# Shaping an antibody interface on RBM12

The site on human RNA-binding protein 12 (RBM12) poses a mixed chemical problem: exposed aromatic rings lie among positive charges and polar backbone groups. A binder has to cover the rings while offering partners to their polar neighbours. All structures and outcomes here are computed predictions, and no binding has been measured.

Target: FCVYLKGLPFEAENKHVIDFFKKLDIVEDSIYIAYGPNGKATGEGFVEFRNEADYKAALCRHKQYMGNRFIQVHPITK

Starting antibody Fv: VH: QVQLVQSGAEVKKPGASVKVSCKASGYTFTSYYMNWVRQAPRQGLEWMGMINPSEGETRLNQKFKDRVTMTRDTSTSTVYMELSSLRSEDTAVYYCARSGWDTGSYYFDYWGQGTLVTVSS VL: DIVMTQTPLSLSVTPGQPASISCRSSESLLYTDGETYFYWYLHKPGQPPQLLIYEVSNRFSGVPDRFSGSGSGTDFTLKISRVEAEDVGVYYCMQSIELPYTFGGGTKVEIK

Co-folded model of the target and the binder:
Amino acid sequence: FCVYLKGLPFEAENKHVIDFFKKLDIVEDSIYIAYGPNGKATGEGFVEFRNEADYKAALCRHKQYMGNRFIQVHPITK
Amino acid sequence: QVQLVQSGAEVKKPGASVKVSCKASGYTFTSYYMNWVRQAPRQGLEWMGMINPSEGETRLNQKFKDRVTMTRDTSTSTVYMELSSLRSEDTAVYYCARSGWDTGSYYFDYWGQGTLVTVSS
Amino acid sequence: DIVMTQTPLSLSVTPGQPASISCRSSESLLYTDGETYFYWYLHKPGQPPQLLIYEVSNRFSGVPDRFSGSGSGTDFTLKISRVEAEDVGVYYCMQSIELPYTFGGGTKVEIK
């Protein structure tokens, strides 16, 4: 039950992903934030949920705010 | 038939608080952010913050975060904005305005009629 | 905060003549979904503000086609092809890509 994240702030850390998905049963060790060759965040990431209900709730947070910018939450099929 | 109806004009003294209401009708209240925007005399528009009526979570302009509280009552489809420690600079017309989040609509399509708050000694 | 800078501060226009208003943002308003979060509002005297243009160039429902928006990145323009008496008011640009949402300082349009 994984989601793909886009539009993450440059300063995004695991704690910001955890807070964004508060009240959902997130697999904290699954959090991945992508960095480019320059060491800057690309704005992409992914995270896993422990159950289907929380995974579906996570998809409903698409375009909600992490910090000062809204982020995209997309399903992963593979 | 979307309507946003605000409470009436208020006159307050410096240091007091004011609570303005905004009653929504004609749409699914919990599916849209409610924003507050003010305009002081001879000034531009200033965004104060917004509330997600579904969960009650707020995002506030840091300029106001210590003085503004936004709440909602889902049973009456009403949003409230309370501004405390009023100063003469807070004299303004206060507007509620709807914006979408689940459709990606981050613009203010419907506005309340405005509430004049006058702060004078 | 993203600063929105409008020019001019005011316009005095002969009825039937064109008007042009510029807005510049301090940062790009293009988001990773390919959309640009930039808007124009009109604040007529005695009324609440009203949406004219969303996402740079799209006229909102009921807005006459004499209003057109253009621009990209950080530079945006609102044009009124022929100004009418009902167009009097203060025009504001706005961004919604980043909190806090910010407006331009406004451009007052008057009839000569």
């Amino acid at each position: 039950f994984c989601v793909y994240l886009k539009g993450l702030p440059f300063e995004a850390e695991n704690k910001h992903v955890i807070d964004f998905f508060k009240k959902l049963d997130i697999v904290e060790d699954s959090i991945y934030i992508a960095y480019g060759p320059n060491g800057k965040a690309t704005g992409e990431g992914f995270v896993e949920f422990r159950n289907e209900a929380d995974y579906k709730a996570a998809l409903c947070r698409h375009k909600q705010y992490m910090g000062n910018r809204f982020i995209q939450v997309h399903p992963i099929t593979k | 038939q979307v309507q946003l109806v605000q409470s009436g004009a208020e006159v307050k003294k410096p240091g007091a608080s004011v609570k303005v209401s905004c009653k929504a009708s004609g749409y699914t209240f919990t599916s849209y952010y409610m924003n507050w925007v003010r305009q002081a005399p001879r000034q531009g528009l200033e965004w104060m913050g917004m509330i997600n009526p579904s969960e009650g979570e707020t995002r506030l302009n840091q300029k106001f975060k210590d003085r503004v509280t936004m709440t909602r009552d889902t049973s009456t489809s009403t949003v409230y904005m309370e501004l405390s420690s009023l100063r003469s600079e807070d004299t303004a017309v206060y507007y509620c305005a709807r914006s979408g989040w689940d459709t990606g609509s981050y613009y203010f399509d419907y506005w309340g009629q405005g509430t004049l708050v006058t702060v004078s000694s | 905060d993203i600063v929105m800078t409008q020019t001019p501060l005011s316009l005095s226009v002969t009825p039937g003549q064109p008007a042009s208003i510029s807005c510049r943002s301090s940062e790009s308003l293009l988001y990773t979904d390919g959309e640009t979060y930039f808007y124009w509002y009109l604040h007529k005297p005695g009324q609440p503000p009203q949406l004219l243009i969303y996402e740079v160039s799209n006229r909102f429902s009921g807005v006459p086609d004499r209003f057109s928006g253009s621009g990209s990145g950080t530079d945006f323009t609102l044009k009124i092809s022929r100004v009418e008496a009902e167009d009097v008011g203060v025009y504001y640009c706005m961004q919604s890509i980043e909190l806090p949402y910010t407006f331009g300082g406004g451009t007052k349009v008057e009839i000569k």

Numbering runs sequentially along each chain. At the start, heavy Tyr33, Met50, Arg59 and Tyr106 and light Leu99 surround target Tyr65. Light Asp33 pairs with target Lys63, and light Glu27 and Glu98 with target Arg69. Each mutant is compared with the parent, the best design so far.

## The heavy-chain loops

Mutant 1. What does heavy N35H+G100Y do, given that neither Asn35 in CDR-H1 nor Gly100 in CDR-H3 steadily touches the target?

Result: Predicted binding is probably weaker, and the parent stays. Neither new residue makes lasting contact, and heavy Trp101 stops resting against target Gln64. Added bulk may shift CDR-H3.

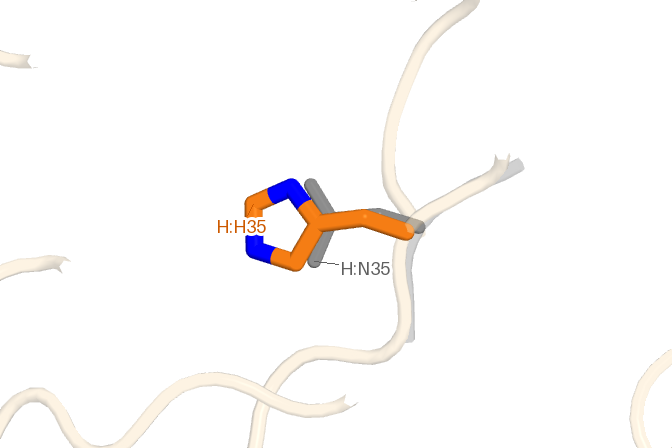
Heavy N35H, with the old side chain gray and the new one orange; target residues, blue in close-ups, are too distant to appear here. The close-ups each come from a single predicted structure, whose polar contacts are dashed; some don't hold up in repeat predictions, and the text doesn't count them.

Mutant 2. Heavy Tyr33 lies against target Tyr65, while heavy Asn52 in CDR-H2 and Gly100 have no steady partner. How does heavy Y33W+N52Q+G100Y fare?

Result: The combination is predicted to be deleterious and is dropped. The antibody cannot be placed reliably on the target, so no contacts explain the loss.

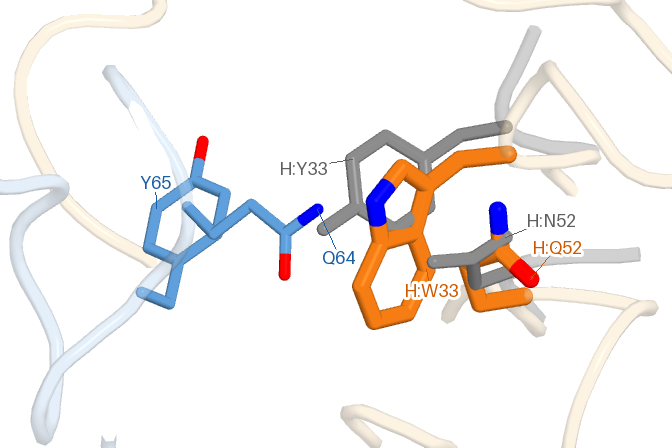
Heavy Y33W+N52Q with target Gln64 and Tyr65.

Mutant 3. What if heavy N52H alone replaces that non-contacting asparagine?

Result: The swap is predicted to be neutral and is not kept. His52 only grazes target Gln64, apparently too lightly to matter.

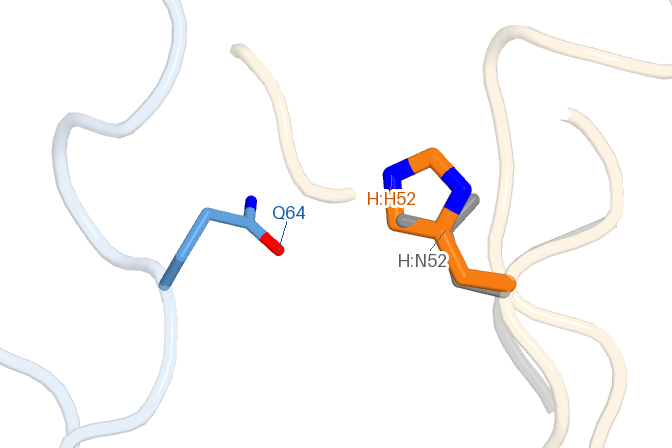
Heavy N52H with target Gln64.

Mutant 4. Heavy Ser54 in CDR-H2, like Gly100, lacks a steady target contact. What follows from heavy S54D+G100Y?

Result: A predicted loss leaves the parent in place, and the mutant's binding geometry is uncertain. G100Y is common to the losses so far, suggesting that CDR-H3 needs glycine's small size or flexibility, but these mutants do not isolate it.

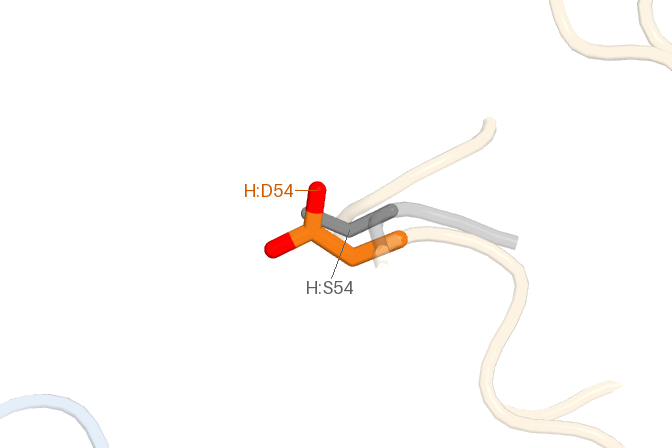
Heavy S54D, with no target residue near enough to draw.

## CDR-H3 beside target Lys63

Mutant 5. Neither heavy Asn52 nor Thr103 in CDR-H3 holds the target. What happens when heavy N52Q+T103S lengthens one and trims the other?

Result: Predicted binding is stronger, and this becomes the parent. Gln52 makes no steady contact, and Ser103 brushes target Lys63. Heavy Tyr33 trades packing against target Tyr65 for a hydrogen bond to Gln64, while light Tyr31 leaves target Gly7. The benefit may come from loop rearrangement and cannot be assigned to either swap.

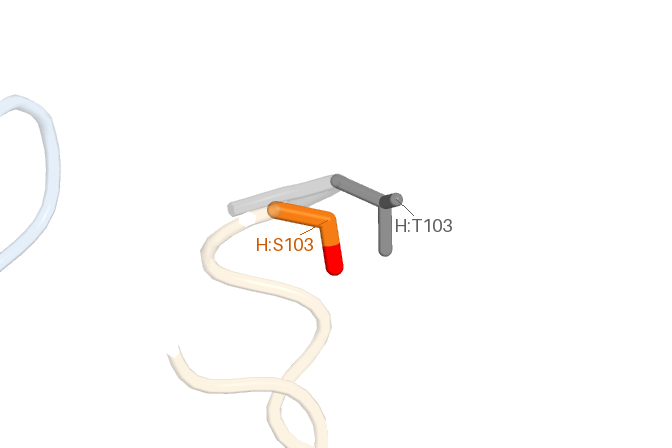
Heavy T103S, with no target residue in drawing range.

Mutant 6. Heavy Gly104 lightly touches target Lys63. How does an acidic side chain, heavy G104D, do here?

Result: The swap is predicted to be deleterious and is discarded. Asp104 forms no salt bridge or other steady contact. Heavy Tyr33 and light Tyr31 revert to their earlier contacts, light Glu98 meets target Asn68, and heavy Tyr106 comes off target Tyr65. Glycine may allow a loop shape that aspartate disfavors.

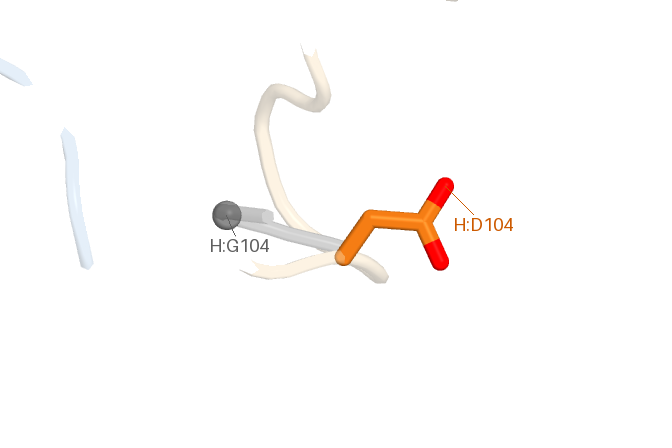
Heavy G104D, with the old binder laid onto the new pose and no target residue close enough to show.

Mutant 7. Heavy Ser103 brushes target Lys63, and heavy Ser105 has no steady partner. What does adding a methyl group to each, heavy S103T+S105T, bring?

Result: The pair gives a predicted gain and is carried forward. The restored Thr103 also just grazes Lys63, and Thr105 has no lasting contact. Branched side chains might steady the loop, but the contacts offer no explanation.

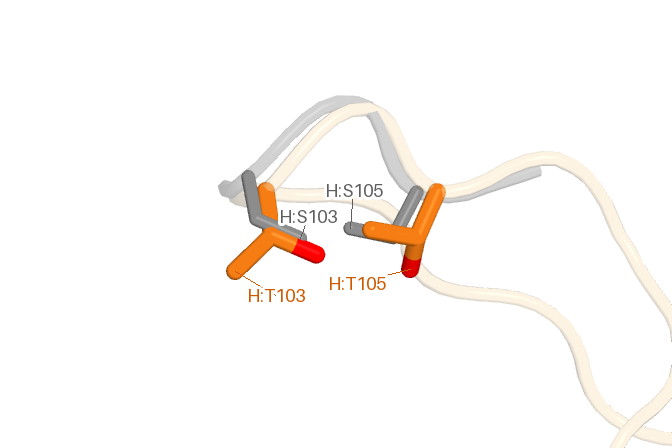
Heavy S103T+S105T, with no target residue near enough to draw.

## The core around target Tyr65 and the outer rim

Mutant 8. Heavy Arg59 lies against target Tyr65 and hydrogen-bonds to the backbone of Tyr65 and Gly67. Heavy Thr103 grazes target Lys63, which forms a salt bridge with light Asp33. Light Leu99 covers target Tyr65 and Asn68, bonding backbone to backbone with the latter. What comes of heavy R59Y+T103Y with light D33N+L99H?

Result: Predicted binding is far weaker, and the parent stands. No dependable arrangement of the complex emerges. Removing the charge that faces Lys63 and reshaping the packing around Tyr65 are plausible causes, but the swaps cannot be separated.

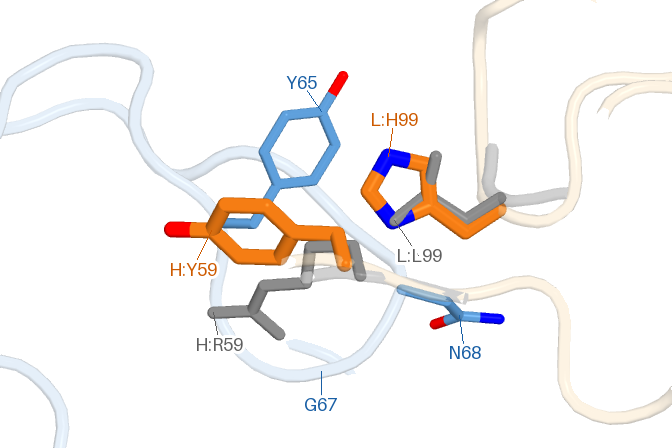
Light L99H and heavy R59Y with target Tyr65, Gly67 and Asn68.

Mutant 9. Heavy Ser31 in CDR-H1, heavy Thr105, and light Glu55, Val56 and Phe60 in CDR-L2 all lack steady target contacts. How does heavy S31N+T105E with light E55L+V56G+F60A fare?

Result: The set is predicted to be beneficial and becomes the parent. None of the new residues holds the target, but heavy Gly104 gains a backbone hydrogen bond to target Lys63. The swaps may act indirectly by repositioning CDR-H3.

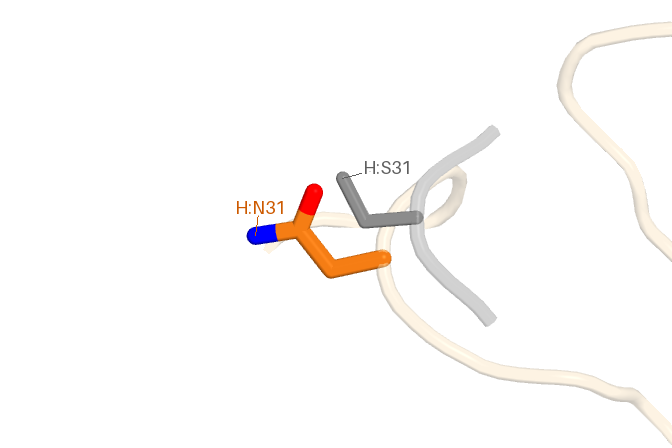
Heavy S31N, with the target too distant to draw.

## CDR-H1 and the other loops around the site

Mutant 10. Heavy Asn31, Gly56 in CDR-H2 and Glu105 have no lasting target partners. What is the effect of heavy N31S+G56D+E105D?

Result: Predicted binding is about the same, so the parent remains. The replacements find no partners either. Heavy Tyr106 gains packing against target Lys63 and light Glu27 pairs with target Arg69, while light Tyr31 loses target Gly7. These shifts may offset one another.

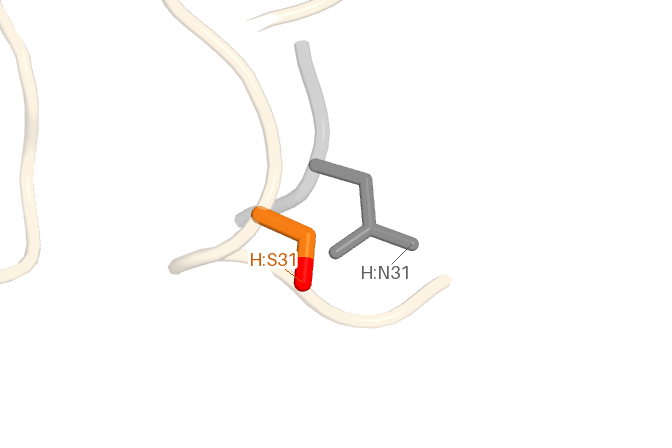
Heavy N31S, with no target residue in drawing range.

Mutant 11. What does heavy N31S do alone at this non-contacting position?

Result: The reversion is predicted to be neutral and is not adopted. Ser31 has no steady contact, though light Glu27 again pairs with target Arg69. Asn31 therefore seems unnecessary for the predicted gain of mutant 9.

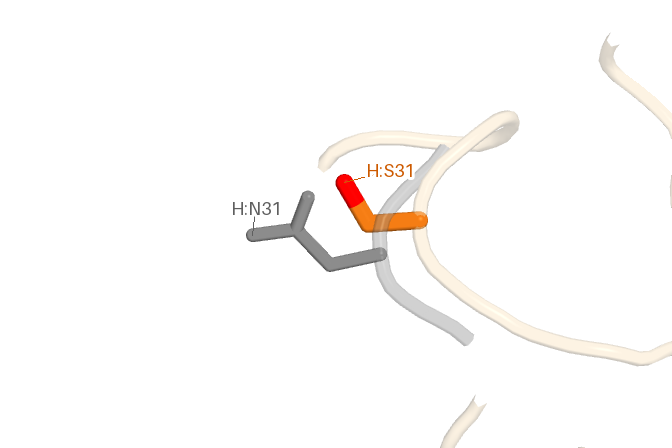
Heavy N31S, with no target residue close enough to show.

Mutant 12. Light Leu99 in CDR-L3 sits against target Tyr65 and Asn68, whereas heavy Asn31 has no steady partner. What happens with heavy N31S and light L99F?

Result: There is a large predicted loss, and the parent is retained. Phe99 keeps leucine's contacts, including the backbone hydrogen bond. However, heavy Arg59 stops packing against target Tyr65, heavy Gly104 loses its bond to target Lys63, and light Tyr31 leaves target Gly7. Because N31S alone is neutral, L99F is the likely cause: the larger, rigid ring may push the interface out of alignment.

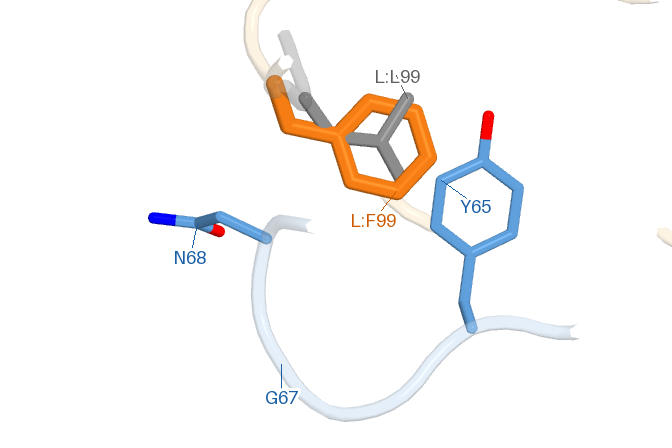
Light L99F with target Tyr65, Gly67 and Asn68.

Mutant 13. Neither heavy Asn31 nor light Leu55 steadily meets the target. How does heavy N31S with light L55Q compare?

Result: Predicted binding is essentially unchanged, and the parent stays. Neither replacement engages the target, suggesting that light position 55 need not be hydrophobic.

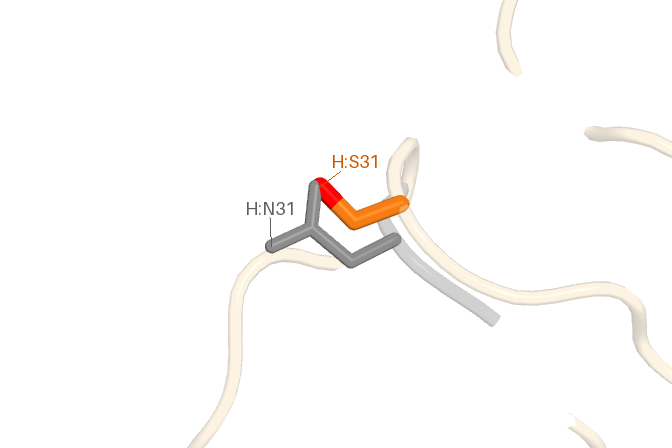
Heavy N31S, with the target too distant to draw.

Mutant 14. Heavy Trp101 in CDR-H3 rests against target Gln64 and hydrogen-bonds to it, including through the backbone, while heavy Glu105 has no steady contact. What does heavy W101Y+E105D do?

Result: The pair is predicted to be neutral and is not carried forward. Tyr101 makes the same kinds of contact with Gln64, Asp105 finds no partner, and light Glu27 pairs with target Arg69. Either aromatic side chain seems able to serve here.

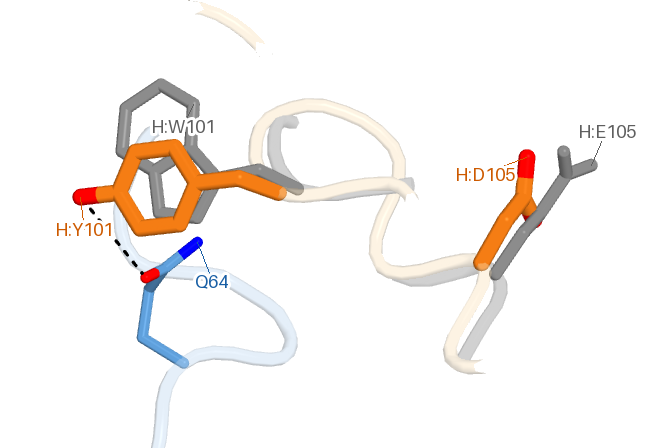
Heavy W101Y+E105D with target Gln64.

## The whole interface

Mutant 9 is the best design overall, with far stronger predicted binding than the start and moderate confidence in its modelled interface. It carries heavy S31N+N52Q+S105E and light E55L+V56G+F60A.

Final design: VH: QVQLVQSGAEVKKPGASVKVSCKASGYTFTNYYMNWVRQAPRQGLEWMGMIQPSEGETRLNQKFKDRVTMTRDTSTSTVYMELSSLRSEDTAVYYCARSGWDTGEYYFDYWGQGTLVTVSS VL: DIVMTQTPLSLSVTPGQPASISCRSSESLLYTDGETYFYWYLHKPGQPPQLLIYLGSNRASGVPDRFSGSGSGTDFTLKISRVEAEDVGVYYCMQSIELPYTFGGGTKVEIK

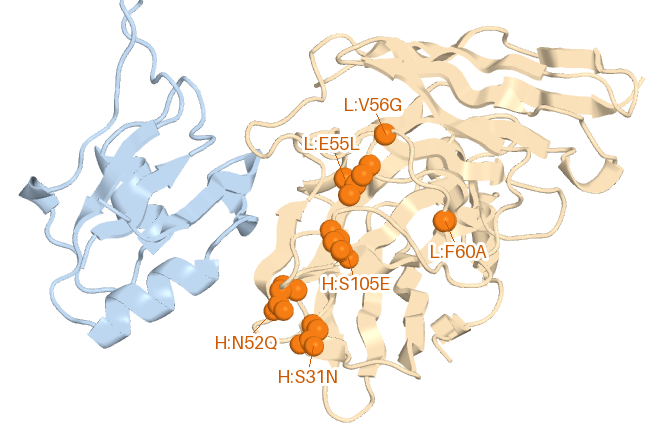
The final complex, with the target pale blue, the binder pale orange and side chains that differ from the start as orange spheres.

The predictions favor preserving the core and adjusting its surroundings, since none of the retained swaps steadily touches the target. Around target Tyr65, they favor the long side chains of heavy Met50 and Arg59, the ring of heavy Tyr106, a hydrogen bond from light Tyr101, and leucine at light position 99. Target Phe70 is covered by aromatic heavy Tyr106 and light Tyr31 and Tyr37, while target Gln64 accepts tryptophan or tyrosine at heavy position 101.

Among the polar contacts, acidic light Asp33 and Glu98 match target Lys63 and Arg69, and light Thr32 hydrogen-bonds to target Lys6 and Gln72. An additional salt bridge from light Glu27 comes with no predicted gain.

The predictions argue against phenylalanine at light position 99, against replacing several core contacts at once, and against giving up glycine at heavy position 104 or, less certainly, heavy position 100.